Side-chain replacements in a minibinder modelled against a JAB domain-containing protein

The starting design was a helical minibinder of 89 residues, modelled with its first two helices lying against a JAB domain-containing protein from Hyphomicrobiales.

Target sequence: MRIELALDIEPRLRTALHRAGSREIGGMLFAEQLAPARFRIIDFSLDPHSGSRTNFRRDPALHHAALTAFFDKTGRDFSRFNYLGEWHSHPSFPAQPSREDIDTMTDLVENGRSEITFALLLIVRLRFWMWMDYSMTAFAQGYPPHRARLANRII

Starting design: MAKLSDYMSEEDIKEFLEEMRKLREKAEEISKKTGVDPRKVYFELFYEKVGPGLSLEIVKAIFRVLAEHVGIEVSDEEVEKMYYEVRKR

Predicted starting complex, target first:
């Protein structure tokens, strides 16, 4: 599986992280499917309740609204443009998923009531006003979580 | 030339330099596996962390100071070449 960021995503994330300072922020990841097992993250949402830990189940109404806005913007072409996962920041600790993060995402893809059988979790951390750390973890129904890398990144 | 102390506390500088030493170690490992010049790998790792949001002049200034602290010699011309090569990806 190959995941890349559209060119405007990292600058937009950096701006959001600068504005948030020590607050945890996050939202959803939205992507274009370029080919089988090839995705480009082209947008993300930012929960308006900044300063709380973000997960996909914390405020269903906000997740629904952001998802609807993305689908309206992309002409409801679900085979090409869709949800790909979640993101949030760890401003004060390592850019690694917590046990709660892993449990939440595992439940998302293993719960038989969800249409989602695959999702990414992107954790980001901005240090020293310019140093960006990230981790990306893939969750798939019937498989253990595994670390992924962004395409064209060495680490 | 900008000094790190203009932007960071001394404690943050110490932590930042430790991260750069870790990147150097990783660059040496990758270089051994790939045959690529370890200085080029080191710059690419550094650029992934800080460079996309900064101008050439700031990236160049920061990298030269950091490379000196970890014992890597690079010229301004070499850094500029690496910067433009990384941005073409």
């Amino acid at each position: 599986m190959r995941i890349e960021l559209a060119l405007d995503i990292e600058p937009r994330l950096r701006t959001a992280l600068h504005r948030a300072g020590s607050r945890e922020i996050g939202g959803m990841l939205f992507a274009e499917q370029l080919a089988p097992a090839r995705f480009r993250i082209i947008d993300f949402s930012l929960d308006p309740h900044s300063g709380s830990r973000t997960n996909f189940r914390r405020d269903p109404a906000l997740h629904h609204a952001a998802l609807t806005a993305f689908f309206d913007k992309t002409g409801r072409d679900f085979s090409r443009f869709n949800y790909l996962g979640e993101w949030h920041s760890h401003p004060s600790f390592p850019a690694q998923p917590s046990r709660e993060d892993i449990d939440t995402m595992t439940d998302l893809v293993e719960n038989g009531r969800s249409e989602i059988t695959f999702a990414l979790l992107l954790i980001v951390r901005l240090r020293f006003w310019m140093w960006m750390d990230y981790s990306m973890t893939a969750f798939a129904q019937g498989y253990p979580p595994h670390r992924a890398r962004l395409a064209n990144r060495i680490i | 030339m900008a000094k790190l102390s203009d932007y960071m506390s001394e404690e943050d500088i110490k932590e930042f330099l430790e991260e750069m030493r870790k990147l150097r170690e990783k660059a040496e490992e990758i270089s051994k596996k790939t045959g690529v010049d370890p200085r080029k790998v080191y710059f690419e790792l550094f650029y992934e962390k800080v460079g996309p949001g900064l101008s050439l002049e700031i990236v160049k200034a920061i990298f030269r100071v950091l490379a000196e602290h970890v014992g890597i010699e690079v010229s301004d011309e070499e850094v500029e070449k690496m910067y433009y090569e990384v941005r073409k990806r």

All structures and binding outcomes described here were predicted by computation, and none was measured.

The first helix covered the target's Arg127, Phe128, Met130 and Trp131, with binder Phe16 among the hydrophobic side chains and Glu15 and Glu19 paired with the arginine. The second helix also met target Met130 and Trp131, and reached Arg14, Asp133 and the tail from Arg153 to Ile155. Every replacement below was made in the binder.

The first design combined Lys26Arg and Glu48Leu. Lys26 had grazed target Ile155, while Glu48 had rested against Arg153 and Ile154, hydrogen bonding to the latter's backbone. Set against the start, its predicted binding was inferior. Leu48 kept only the Arg153 contact, and Arg26 lay near target Arg149, so a lost hydrogen bond or repulsion between positive charges may have been responsible.

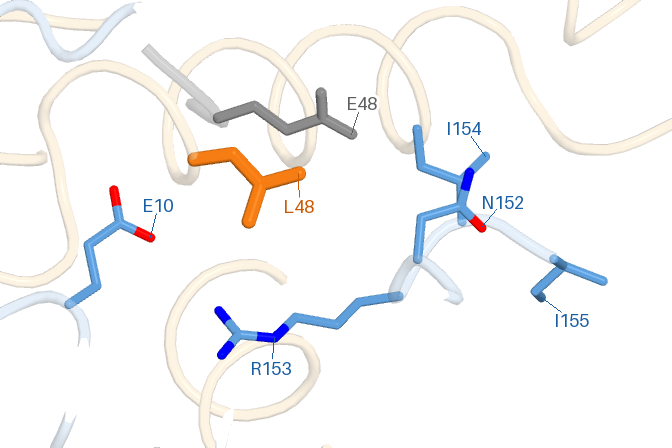
Glu48Leu beside target Arg153, Ile154 and Ile155, with the old side chain gray, the new one orange and target residues blue. These views use one predicted model apiece and draw its polar contacts as dashes; some don't hold up in repeat predictions, and the text doesn't count them.

Tyr7Ile was next paired with Lys49Leu. Tyr7 had brushed target Trp129. Lys49 had lain against target Trp131, formed a salt bridge with Asp133, and hydrogen bonded through its backbone to Arg14 and Met132. The prediction flagged this design as probably looser than the start. Ile7 met Trp129, and Leu49 retained the backbone bonds and touched Trp131 and Ile155. However, the Asp133 bridge disappeared, as did that between binder Glu19 and target Arg127, suggesting that added hydrophobic contact did not repay the lost charge pairs.

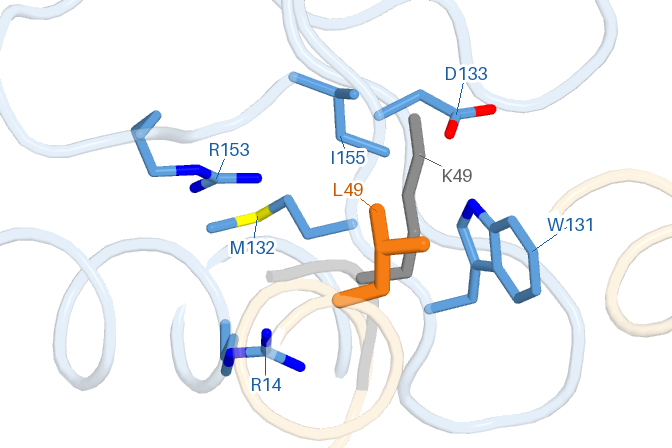
Lys49Leu with target Arg14, Trp131, Met132 and Asp133.

Glu48Val and Val50Leu altered the glutamate at the target's tail and a valine that had rested on target Met130 and Trp131. With both, the complex was expected to form far less readily than with the starting design. No reliable pose emerged, although valine could not have supplied the glutamate's side-chain hydrogen bond.

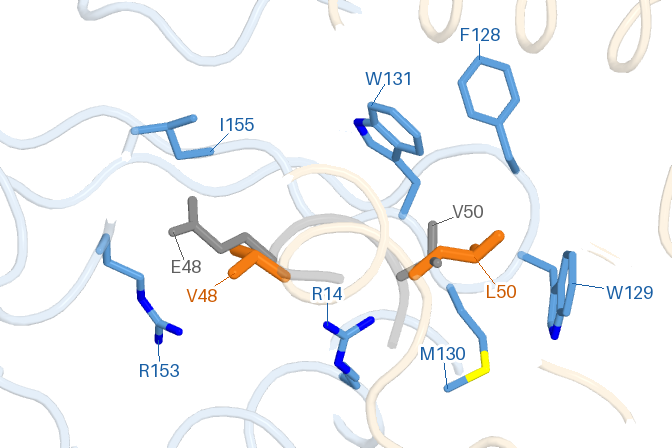
Glu48Val and Val50Leu with target Met130, Trp131 and Arg153.

Phe16Val and Val50Glu changed two residues that had shared target Met130 and Trp131, with Phe16 also reaching Phe128. The predicted result was a far worse binder than the start. Its placement was uncertain, plausibly because an aromatic ring had been removed and a charge introduced at the same hydrophobic patch.

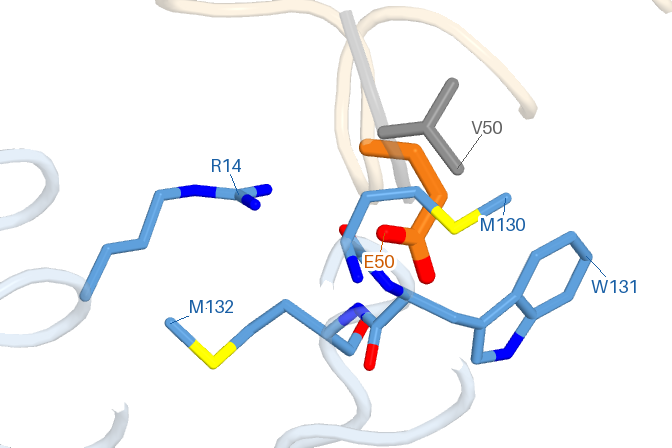
Val50Glu, laid onto the earlier design's pose, with target Met130 and Trp131.

Phe46Ile accompanied Val50Met. Phe46 had made no consistent target contact, whereas Val50 had touched Met130 and Trp131. Compared with the start, modelled binding was superior, and this became the best design so far. Met50 kept the valine's partners, while binder Glu19, Lys49 and Ile58 gained contacts with target Phe128, Ile155 and Trp129, respectively. Some first-helix contacts lapsed, including Glu15's salt bridge. Flexible methionine may have helped the binder settle onto the patch, but Ile46 could equally have acted from within the fold.

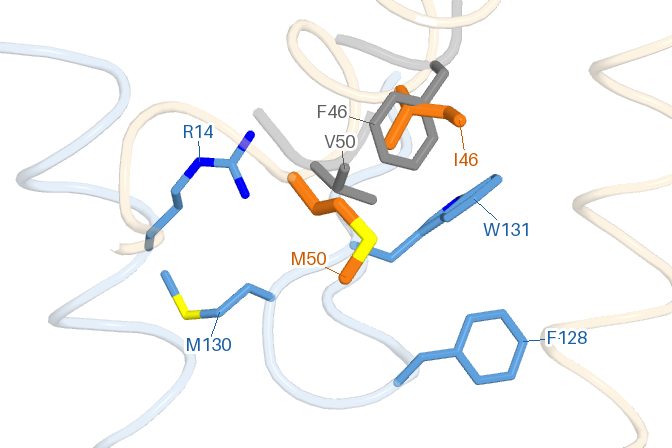
Val50Met and Phe46Ile with target Phe128, Met130 and Trp131.

On that background, Phe16Asp and Glu48Asn replaced the ring lying against target Phe128 and Trp131 and the glutamate now bonded to the backbone of Ile154 and Ile155. Binding was predicted to be far looser than for the best design so far. No dependable arrangement was found. Aspartate probably suited the aromatic surface poorly, and asparagine may have been too short to reach the tail.

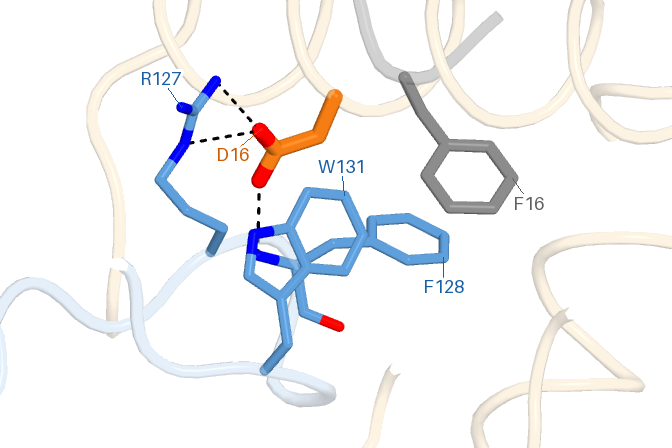
Phe16Asp with target Arg127, Phe128 and Trp131.

Glu15Tyr came with Leu54Lys. Glu15 had touched target Phe128, and Leu54 had covered Trp129 and Met130. The complex was expected to form much less readily after these replacements. Its contacts could not be assigned, but placing a charged lysine against two hydrophobic side chains was one likely cost.

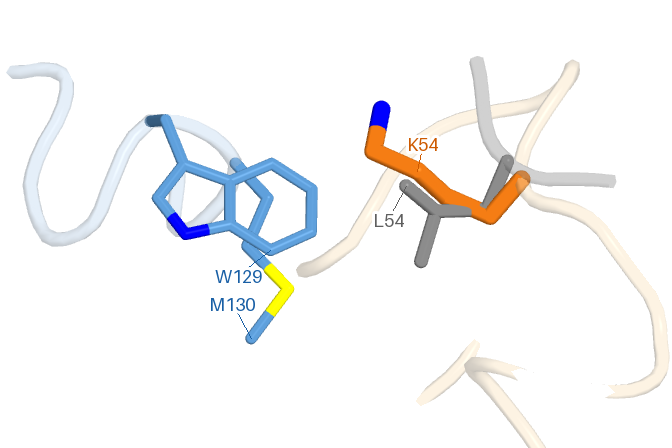
Leu54Lys with target Trp129 and Met130.

Phe16Ile and Lys49Ile changed two neighbours of target Trp131, the first also touching Phe128 and the second paired with Asp133. The computation indicated a far worse binder, with no settled pose. Hydrophobicity alone seemed insufficient, since isoleucine offers neither a flat ring for the aromatic residues nor a positive charge for the aspartate.

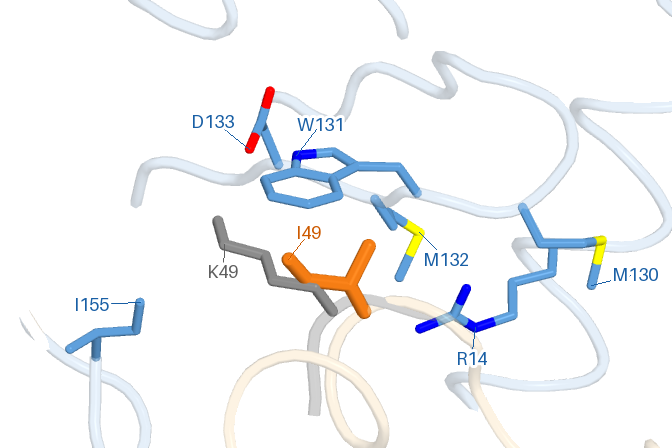
Lys49Ile, laid onto the earlier design's pose, with target Trp131 and Asp133.

The next design carried Leu54Ile and Arg89Gln. Leu54 had lain on target Trp129 and Met130, while the terminal Arg89 had no lasting target contact. Against the best design so far, predicted binding was superior, and both replacements were carried forward. Ile54 kept only the Met130 contact, and binder Glu15 regained its salt bridge with target Arg127. These small shifts did not clearly explain the gain or show which replacement produced it.

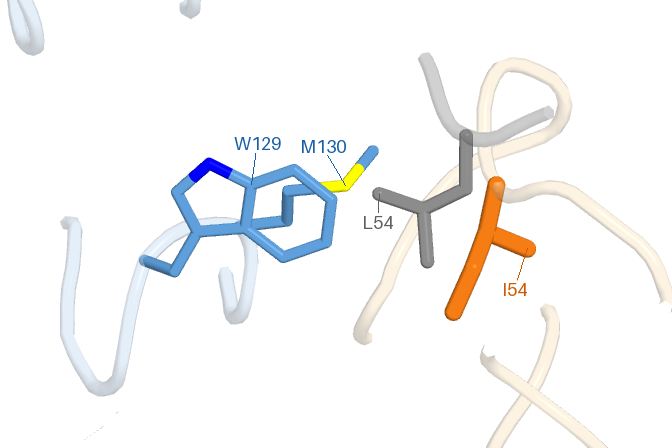
Leu54Ile with target Trp129 and Met130.

Glu48Arg and Lys49Trp replaced the adjacent residues that had held the target's tail backbone and Asp133. The prediction marked this design as much looser and gave it no trustworthy placement. Arginine cannot accept hydrogen bonds as glutamate does, and tryptophan is bulky and uncharged, so both polar attachments were probably forfeited.

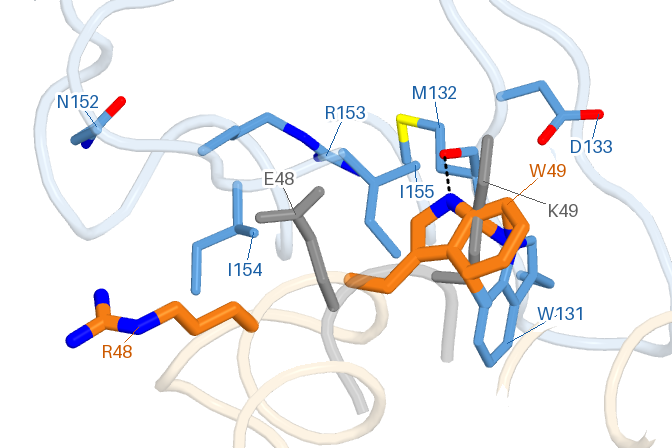
Lys49Trp and Glu48Arg with target Trp131, Asp133, Arg153 and Ile154.

Glu44Ile and Gly53Tyr affected residues that had only skimmed target Ile154 and Met130, respectively. With this pair, the complex was expected to form less readily. Ile44 nevertheless pressed against Ile154, and Tyr53 spread over target Glu10, Pro11, Arg14 and Met130. The backbone of binder Met50 lost a hydrogen bond to Arg14, so the large ring may have disturbed that arginine.

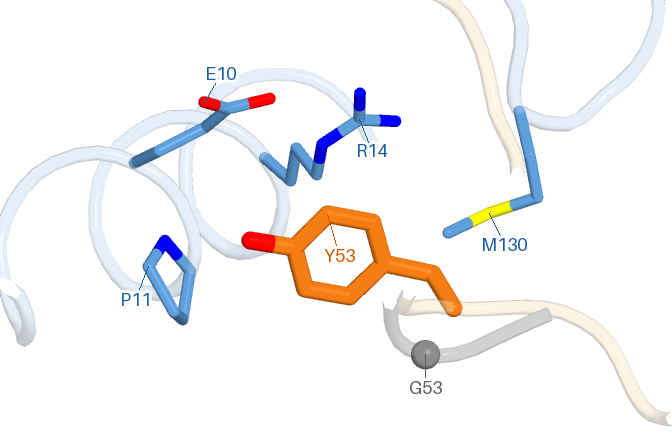
Gly53Tyr with target Glu10, Pro11, Arg14 and Met130.

Ile30Phe was combined with Gly51Gln. Ile30 had made glancing contact with target Ile154 and Ile155, and Gly51 with Glu10 and Arg14. The modelled outcome was a much worse binder that could not be positioned reliably. The turn after the second helix may have needed glycine's backbone freedom, or the phenylalanine may have crowded its surroundings.

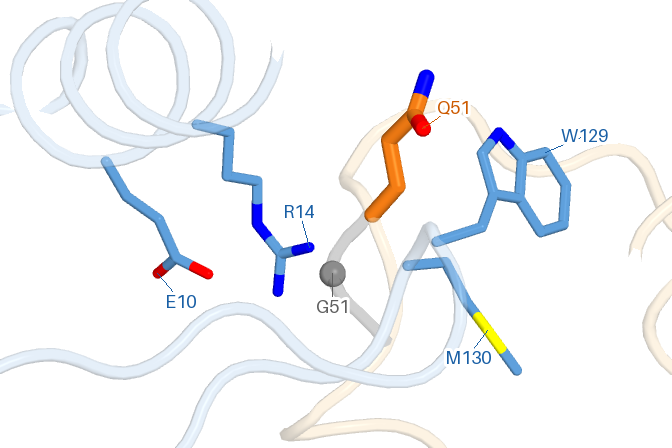
Gly51Gln with target Glu10, Arg14, Trp129 and Met130.

Glu48Tyr and Met50Gly changed the glutamate bonded to the target's tail and the methionine lying across target Met130 and Trp131. Beside the best design so far, computed binding was far inferior. The pose was unresolved, but glycine presumably left the hydrophobic patch uncovered, while tyrosine was unlikely to reproduce the carboxylate's hydrogen bonds.

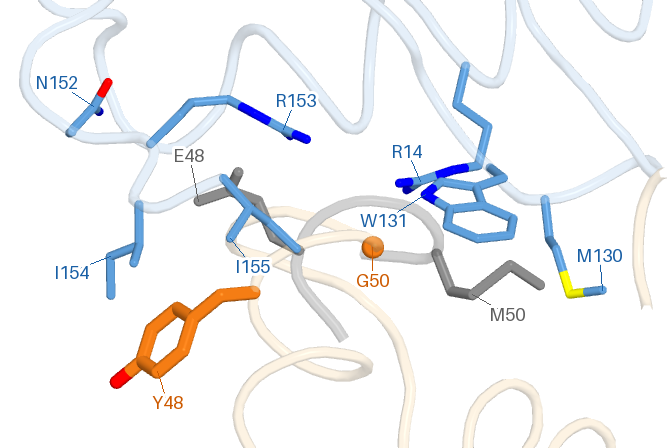
Glu48Tyr and Met50Gly with target Met130, Trp131, Ile154 and Ile155.

Glu15Tyr was then paired with Phe16His. Both original residues had touched target Phe128, with Glu15 also bridging to Arg127 and Phe16 meeting Trp131. This design was flagged as far looser in the prediction, and no convincing complex was obtained. Histidine's smaller, more polar ring may have been a poor substitute, although Tyr15, which could not form the salt bridge, may also have contributed.

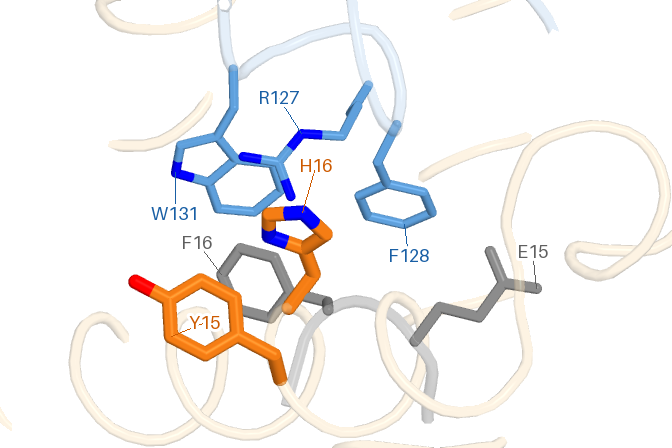
Phe16His and Glu15Tyr with target Arg127, Phe128 and Trp131.

Glu19Ala and Gly51Tyr followed. Glu19 had formed a salt bridge with target Arg127 and lain along Phe128 and Trp131, while Gly51 had lightly touched Glu10 and Arg14. The complex was expected to form far less readily, and its geometry remained uncertain. Alanine lacked the glutamate's charge and reach, and a large side chain in place of glycine may again have strained the turn.

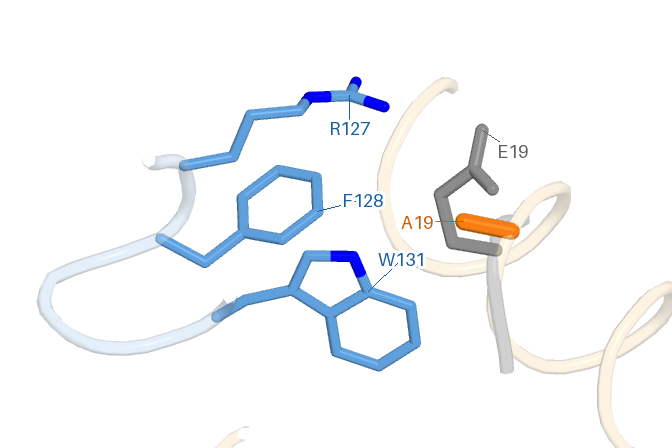
Glu19Ala, laid onto the earlier design's pose, with target Arg127, Phe128 and Trp131.

Met20Ala came with Gly53Gln. Met20 had rested against target Trp131, and Gly53 had grazed Met130. The prediction was a better binder, which became the best design so far. Ala20 scarcely reached Trp131, and Gln53 only brushed target Pro11, Arg14 and Met130. Binder Met50 gained contact with target Trp129, Ile54 moved from Met130 to Trp129, and Glu15 lost its salt bridge. The benefit may therefore have been indirect, arising from repacking around Trp129, and could not be assigned to either replacement alone.

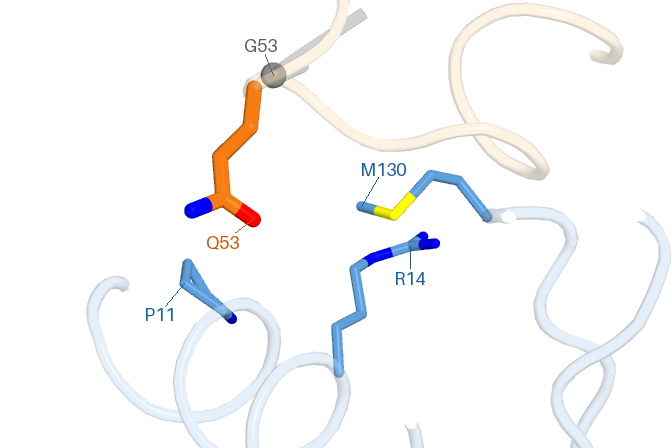
Gly53Gln with target Pro11, Arg14 and Met130.

Tyr7Phe and Gln53Val altered a tyrosine that now lay on target Trp129 and the glutamine at the edge of Pro11, Arg14 and Met130. Set against the best design so far, predicted binding was inferior. Phe7 retained its contact and Val53 engaged those neighbours more fully, but binder Met50 no longer met Trp129. As with Tyr53, closer contact here may have come at the expense of Met50, although loss of the Tyr7 hydroxyl could also have mattered.

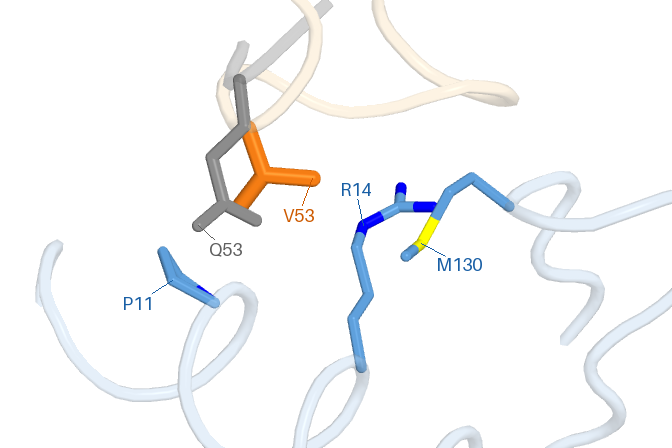
Gln53Val with target Pro11, Arg14 and Met130.

The best design overall carried Met20Ala, Phe46Ile, Val50Met, Gly53Gln, Leu54Ile and Arg89Gln. It was predicted to bind far better than the start, and its interface was modelled with confidence.

Final design: MAKLSDYMSEEDIKEFLEEARKLREKAEEISKKTGVDPRKVYFELIYEKMGPQISLEIVKAIFRVLAEHVGIEVSDEEVEKMYYEVRKQ

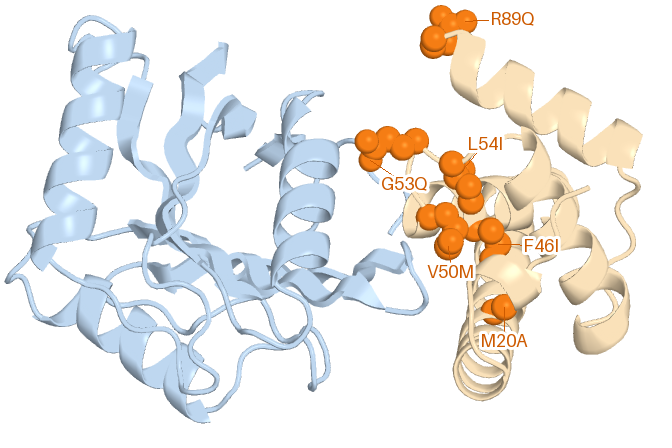
The final complex, with the target pale blue, the binder pale orange and side chains that differ from the start shown as orange spheres.

Taken together, the predictions favored hydrophobic cover for the target's stretch from Phe128 to Trp131. The binder supplied this with a phenylalanine ring at position 16, a flexible methionine at 50 and an aliphatic isoleucine at 54, supported by Tyr7, Met8, Leu23 and Ile58. Around that patch, they favored specific polar partners: binder Glu19 for target Arg127, Lys49 for Asp133, and Glu48 for Arg153 and the tail backbone. The binder's backbone at positions 48 to 50 also hydrogen bonded to target Arg14, and at 49 to Met132.

Because replacements came in pairs, preferences at single positions remained inferences. Within that limit, the predictions favored keeping glycine at 51, and accommodated a small residue at 20 and a lightly touching glutamine at 53. They disfavored charges at 16, 50 or 54, smaller substitutes for Phe16, tyrosine at 15, tyrosine or valine at 53, and trading the charged side chains at 19, 48 or 49 for hydrophobic ones.